# Fitting a helical minibinder to 5-hydroxyisourate hydrolase

How does a binder cover a surface where hydrocarbon and charge lie side by side? This site on 5-hydroxyisourate hydrolase from Hanseniaspora combines strands bearing leucine, proline and histidine with loops bearing lysine, asparagine and aspartate. Burying nonpolar groups is generally favorable, but polar groups covered along the way need new partners to replace water.

Target sequence: MTDYTVSCHILNSNKGLPLSDISCELYLITDKNNIKIAQQKTNKDGRVPKESWEFVEDHKITHTNTYMIRFQIKSSYYDLINEDTLYPYIDIPFIIKNSTVHHYHIPLLLNNFGYTTYRGS

Starting binder, 88 residues: GPLSPEEQEAQAARARLMVAYLDDQGEDGEPLLTDAQRRELMRFLRERREIYMRELNLADNPRRIRSYERDIAQIQALVDALAAELAQ

Predicted structure:
């Protein structure tokens, strides 16, 4: 099987808690535009598991492409608690290579004045 | 007031445990946490829940009330999951 998969999660670093119900969008990045290929909301653990994505039409995740996850943190979180943020959303691009690595995990650590991503396992 | 160095390190250590736990739960990796570390995370979560319950009782703003209720429910779900894992 040559399927490639993606997962992500969001942690509020100040509270030490995951953020549930955050809208996440998966894009394929091309030379001309960014194409939304899937969407989902984080679950109670603050995750979008690889099998949970709602793909648009017949889109698939394939190797030798650049993808991006858009975390809709303003509309899904800050607006709901009536707090300001500098970020209308946070985009994290990543490359899927033709290799034996078939799963890619993209974390977001959110804090009061910024964010961090790291190489997930 | 600002956290003491000891409090800052304790907070950072617990945040690292939560990150490790979330990474462990999502994918086909080897477990990143020992049972002792799971128990430590549960203690932290239970302490946080107690604090939030007290703050919920004092809150009079509907949005703050809802936010505390959501955080408390999330903490309880995490505690339940950790307890189930430790029982195996």
């Amino acid at each position: 099987m040559t399927d490639y998969t993606v997962s992500c999660h969001i942690l509020n670093s100040n509270k030490g808690l995951p953020l549930s119900d955050i809208s996440c969008e998966l894009y394929l990045i091309t030379d001309k535009n960014n194409i939304k290929i899937a969407q989902q909301k984080t679950n109670k653990d603050g995750r979008v598991p690889k099998e949970s994505w709602e793909f648009v039409e017949d889109h698939k995740i394939t190797h030798t492409n650049t993808y991006m996850i858009r975390f809709q943190i303003k509309s899904s979180y800050y607006d709901l608690i009536n707090e300001d943020t500098l970020y209308p959303y946070i985009d994290i691009p990543f490359i899927i290579k033709n290799s034996t690595v078939h799963h890619y995990h993209i974390p977001l650590l959110l804090n009061n004045f910024g964010y961090t991503t790291y190489r997930g396992s | 007031g600002p956290l003491s160095p000891e409090e800052q390190e304790a907070q950072a250590a617990r945040a690292r445990l939560m990150v490790a736990y979330l990474d462990d739960q999502g994918e086909d990796g080897e477990p990143l946490l020992t049972d002792a570390q799971r128990r430590e995370l549960m203690r932290f979560l239970r302490e946080r829940r107690e604090i939030y319950m007290r703050e919920l009782n004092l809150a009079d703003n509907p949005r703050r009330i809802r936010s505390y209720e959501r955080d408390i429910a999330q903490i309880q779900a995490l505690v339940d999951a950790l307890a189930a894992e430790l029982a195996q």

All structures here are models, and every verdict on binding is a computed prediction, not a measurement.

At the start, the binder's first helix lays M18 and L22 against the target's strands, while its third helix covers target L17 and P18. Mutations always refer to the binder. Each design is built from and compared with the reference, the best design so far, initially the starting binder.

## Design 1: F44Y/Q74K

F44Y/Q74K reduces predicted binding. In the reference, binder F44 only grazes target K15, while binder Q74 hydrogen-bonds to the backbone of target P18 and K44. The mutant has no reliable pose. A new positive charge near the target's lysine may be unwelcome, but the added hydroxyl could also be responsible.

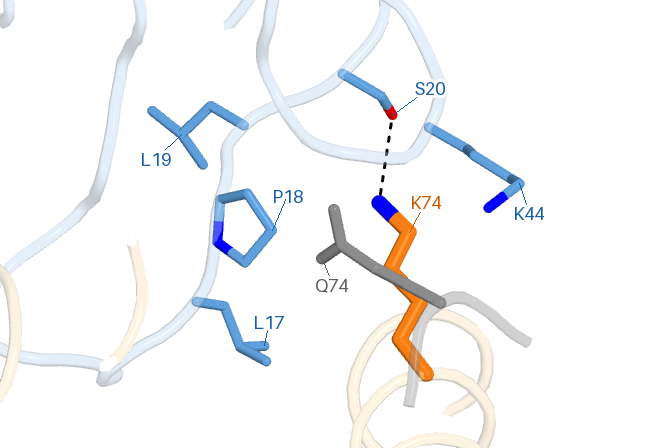
Q74K near target L17, P18 and K44, with the old side chain gray, the new one orange and target residues blue. Throughout, dashed lines are the polar contacts of just the one model drawn; the text counts only contacts that most of the models share.

## Design 2: Y52D/R70Q

With Y52D/R70Q, predicted binding is essentially unchanged. Binder Y52 had skimmed target K15 and L17, and binder R70 had hydrogen-bonded to target S20. Neither replacement holds a contact, and binder E27 loses its salt bridge to target R47. These interactions appear dispensable here, and the reference stays.

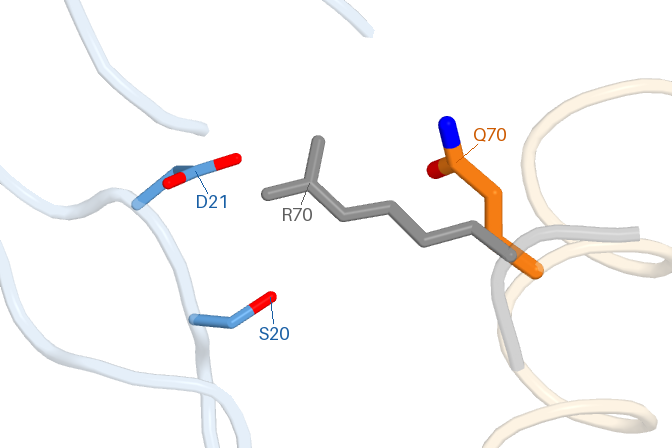
R70Q beside target S20 and D21.

## Design 3: L22F/E27I

L22F/E27I weakens the modelled interaction. Binder L22 had nestled against target H9, P18 and D45, and binder E27 had made polar contacts with target S7, R47 and H103. No dependable pose emerges. The ring may be too bulky, though the two mutations cannot be separated.

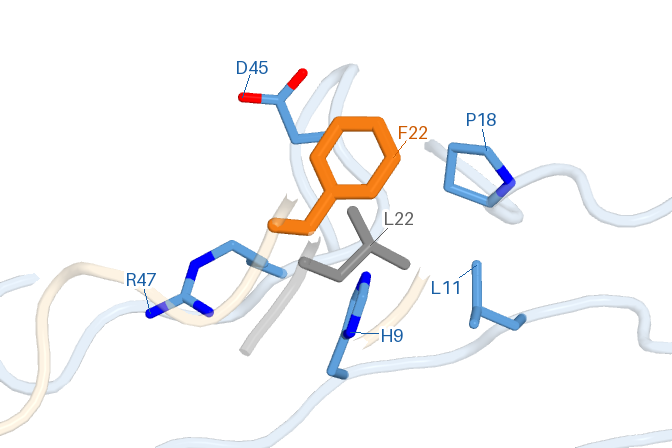
L22F among target H9, P18, D45 and R47.

## Design 4: L22I

L22I alone is predicted to be harmful. Leucine's fit against target H9, P18 and D45 gives way to an uncertain placement of the binder. Isoleucine is the same size but branches nearer the backbone and favors helices less, so shape probably matters as well as hydrophobicity.

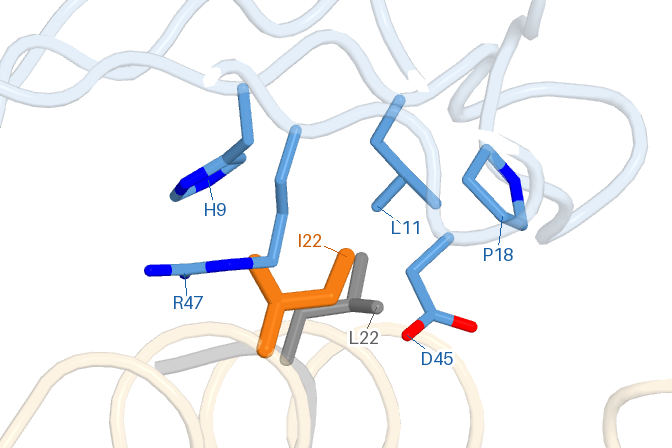
L22I among target H9, P18, D45 and R47.

## Design 5: E27Q/Y52I/R63H/R70Q

The combination E27Q/Y52I/R63H/R70Q is harmless by the model, but brings no gain and is not kept. Binder H63 rests on target N82 as the arginine did, while the other replacements find no lasting partners. Once again, the polar contacts of binder E27 and R70 seem expendable.

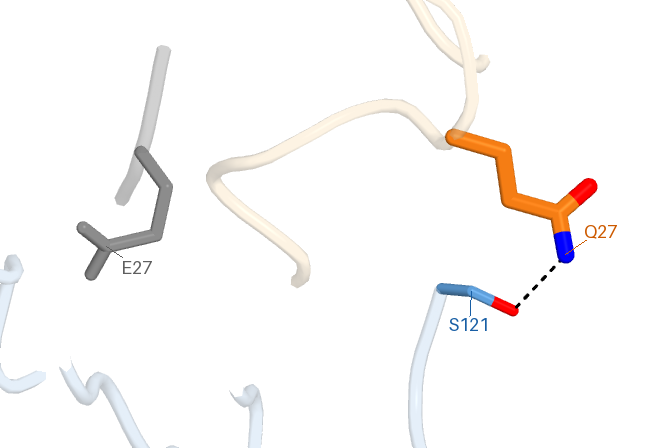
E27Q near target S121, with the old binder laid onto the new pose.

## Design 6: M18N

M18N brings a predicted loss. Binder M18 had covered target L11 and P18, and with asparagine the model cannot settle on a pose. A short, polar amide is probably a poor substitute for a flexible nonpolar chain against these hydrocarbon side chains.

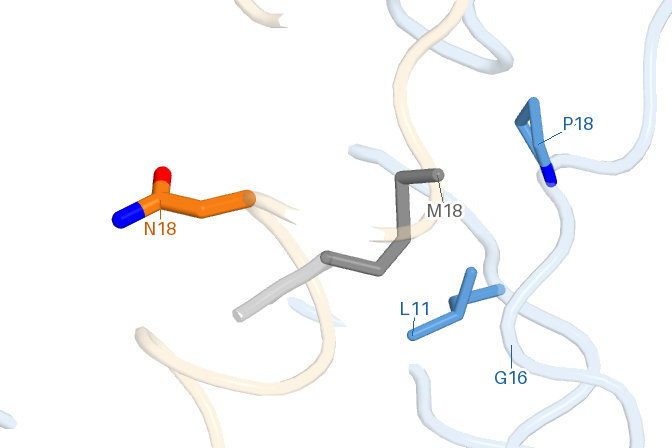
M18N beside target L11, G16 and P18.

## Design 7: V19M

With V19M, the modelled interaction gets stronger. Valine only brushed target L11, L109 and Y118, whereas methionine lies against target H9, I10, L11, P107 and L109. Its longer chain plausibly fills space that valine leaves empty.

Other contacts shift too: binder R16 meets target Y118 and binder R48 bonds to the backbone of target N14, while binder R63 leaves target N82. This design becomes the reference.

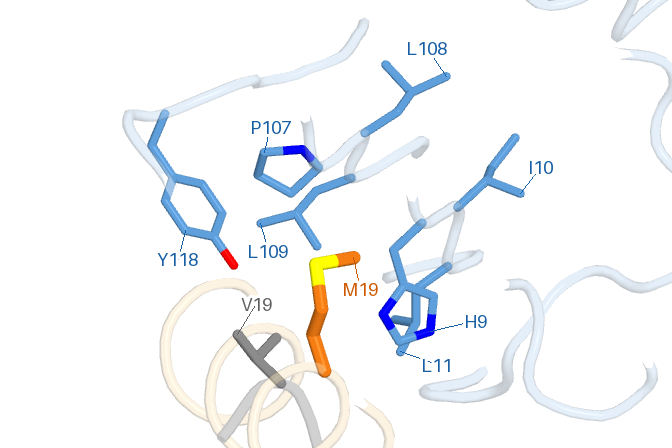
V19M among target H9, I10, L11, P107 and L109.

## Design 8: Q25L/E27M/R48A/D71M

Q25L/E27M/R48A/D71M causes a large predicted loss. Binder Q25 and E27 have no stable contacts in this reference, but R48 bonds to the backbone of target N14, and D71 forms a salt bridge with target K15. The mutant cannot be placed with confidence. Stripping polar partners from the target's loop is a likely cause, although no mutation is isolated.

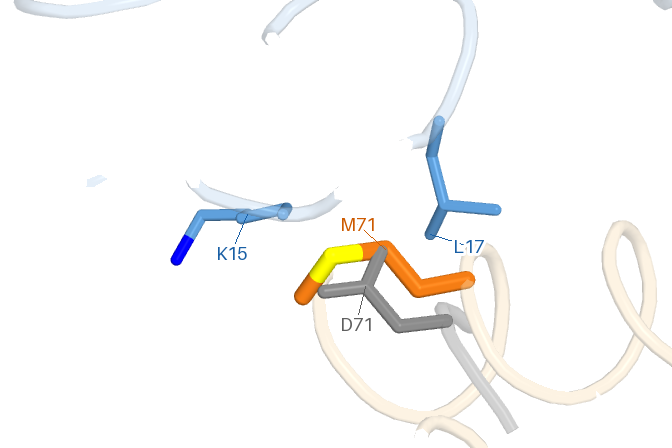
D71M beside target K15 and L17.

## Design 9: L22N

L22N makes the binder far less likely to bind, by the model. Leucine's packing against target H9, P18 and D45 is replaced by no convincing pose. Taken with the isoleucine result, this suggests the position needs both leucine's shape and its nonpolar character.

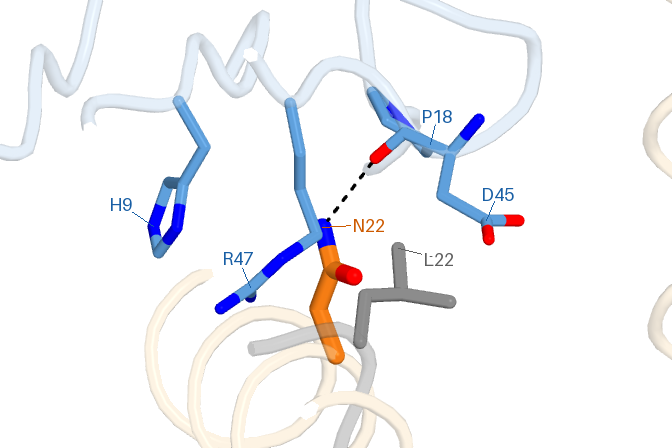
L22N among target H9, P18, D45 and R47.

## Design 10: D23E/N61D/Q74E/L78Y

Predicted binding is improved by D23E/N61D/Q74E/L78Y. Binder E23 preserves aspartate's hydrogen bond to target H105, and D61 bonds to target N82, where asparagine had no steady partner. Binder E74 trades contacts with target P18 and K44 for packing on L17. Binder Y78 covers target L17 and P18, where leucine merely grazed L17.

Binder Y52 also gains a bond to the backbone of target N14. The broader ring and added hydrogen bonds may all contribute, but credit belongs to the set, which forms the new reference.

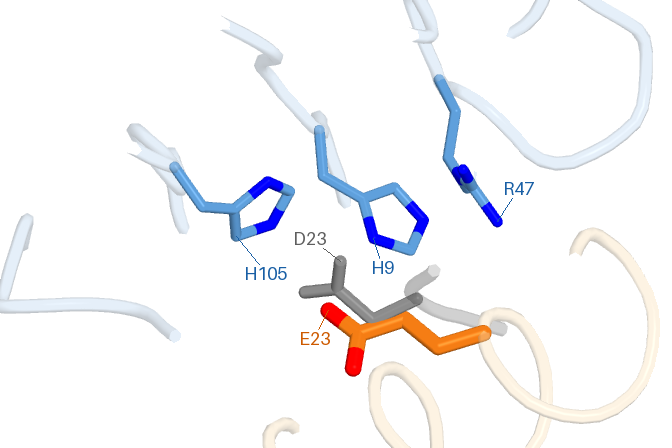
D23E near target H9, R47 and H105.

## Design 11: M18A

M18A is a predicted loss. Methionine rested on target L11, while alanine scarcely reaches L11 and G16. The backbone of binder L22 gains a hydrogen bond to target R47, apparently too little to compensate. As with asparagine, a shorter side chain seems to leave the target's leucine poorly covered.

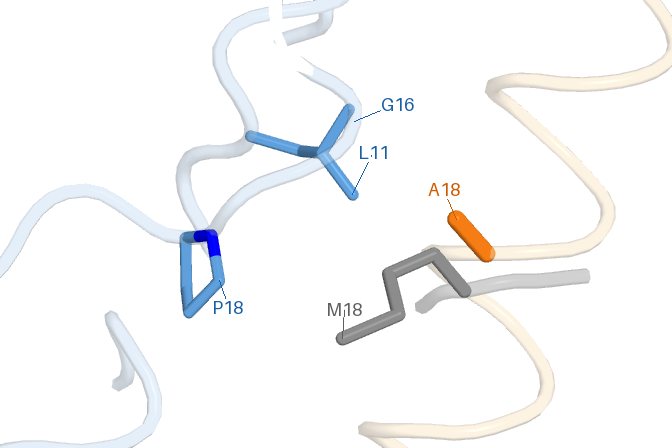
M18A beside target L11, G16 and P18.

## Design 12: A12L

A12L leaves predicted binding about the same. Alanine makes glancing contact with target L109, and leucine adds only an equally faint touch on target T116. Extra hydrocarbon presumably earns little unless it becomes buried. The reference stands.

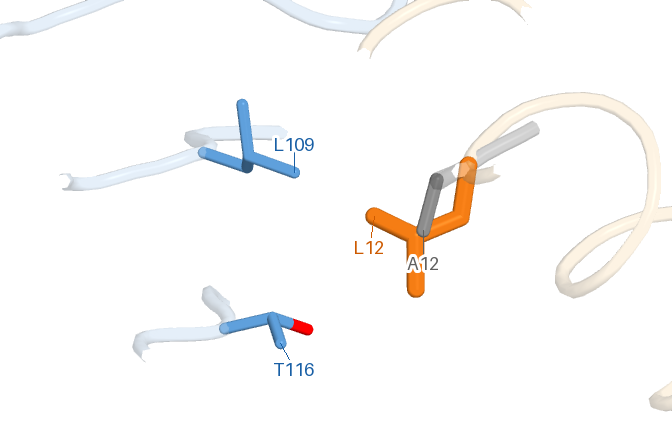
A12L near target L109 and T116.

## Design 13: Q11H/Y52L

Q11H/Y52L yields a large predicted gain. Binder H11 keeps glutamine's packing on target S13 and adds a hydrogen bond to its backbone. Binder L52 gives up tyrosine's bonds to the backbone of target N14 and K15 but still lies against K15, whose hydrocarbon stem can suit a nonpolar neighbor.

Elsewhere, binder E23 gains packing on target H9, and binder R64 loses a backbone bond to target N82. Both mutations enter the reference.

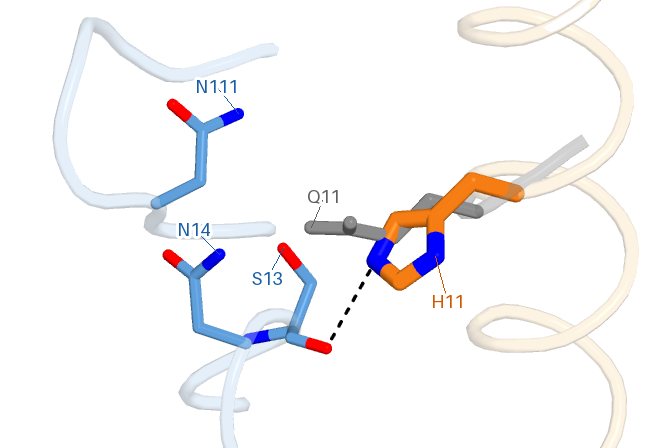
Q11H beside target S13, N14 and N111.

## Design 14: M18A/L52Y

The modelled interaction gets much weaker with M18A/L52Y. Binder A18 touches target L11 and G16, and the restored tyrosine bonds to the backbone of target N14, but binder M19 slips off target P107. M18A was already unfavorable in an earlier reference, and this pair cannot show how the loss is divided.

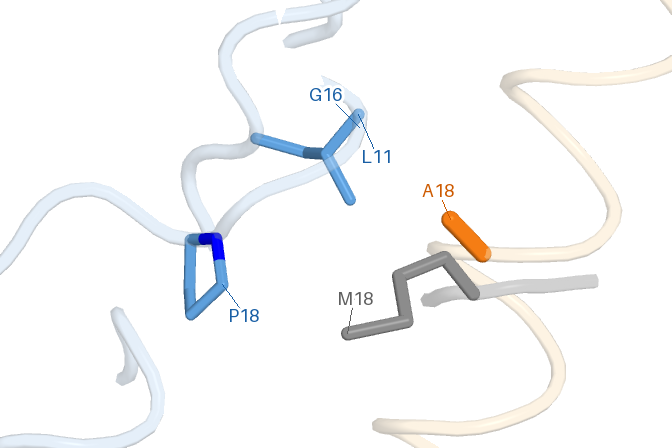
M18A against target L11, G16 and P18.

## Design 15: L52Y

By itself, L52Y sharply reduces predicted binding. Tyrosine keeps the packing on target K15 and regains hydrogen bonds to the backbone of N14 and K15. Yet binder H11 loses its packing on target S13, and binder E23 loses hold of target H9.

The ring may seat the whole binder less well, so that local hydrogen bonds cost contacts elsewhere. Leucine clearly matters to the prediction in this background. Its benefit may depend on context, since aspartate and isoleucine here brought no net change in earlier combinations.

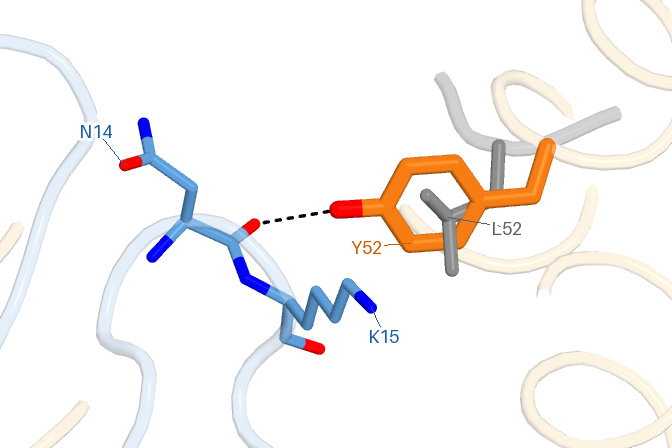
L52Y beside target N14 and K15.

## Design 16: M19V/Q25W/R48S/D71S

M19V/Q25W/R48S/D71S is predicted to be very harmful. Binder V19 retains target H9 and L11 but no longer reaches P107 or L109. Binder W25 finds no partner, where glutamine had brushed target D45. Both serines hydrogen-bond to target K15, but the salt bridge and the bond to the N14 backbone disappear, and binder H11 leaves target S13.

The loss agrees with the earlier predicted benefit of methionine, though any of these mutations may share the blame.

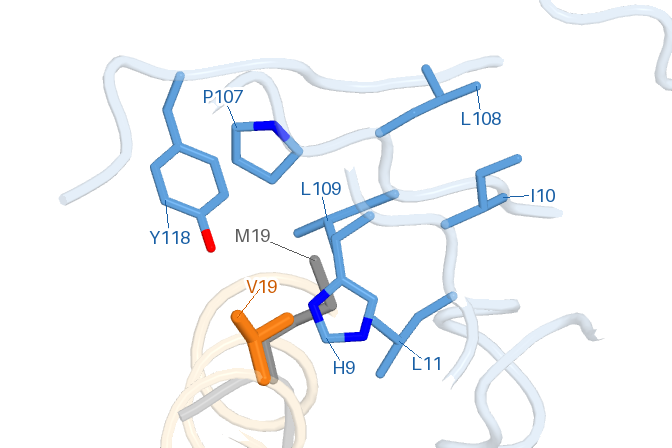
M19V among target H9, L11, P107 and L109.

## The resulting binder

The best design overall is design 13, which carries Q11H/V19M/D23E/Y52L/N61D/Q74E/L78Y. Its modelled interface is confident, and its predicted binding is far stronger than at the start.

Final sequence: GPLSPEEQEAHAARARLMMAYLEDQGEDGEPLLTDAQRRELMRFLRERREILMRELNLADDPRRIRSYERDIAEIQAYVDALAAELAQ

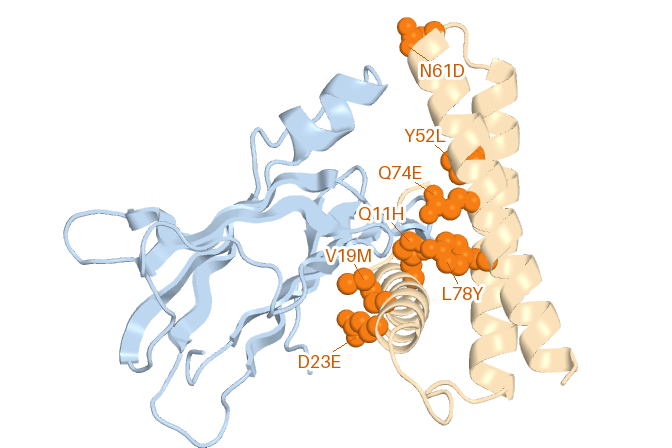
The final complex, with the target pale blue, the binder pale orange and side chains that differ from the start as orange spheres.

## What this target wants

The predictions favor a well-fitted nonpolar center on the binder's first helix: methionine at 18 over target L11, methionine at 19 reaching target P107 and L109, and leucine at 22 against target H9 and P18. On the second helix, they favor leucine over tyrosine at 52, beside target K15. Single mutations support each choice.

Other preferences rest on combined mutations. Around the target's S13–K15 loop, the favored binder has histidine at 11 and arginine at 48 bonding to the backbone, and aspartate at 71 pairing with the lysine. Its E23 engages target H9 and H105, its D61 bonds to target N82, and its E74 and Y78 cover target L17.

The models argue against shortening binder residues 18 or 19, putting a polar or β-branched residue at 22, or removing R48 and D71 together. They show little return from extra bulk at 12 or polar contacts at 27 and 70. Above all, they favor side chains that fit without disturbing the rest of the interface, even at the price of a hydrogen bond.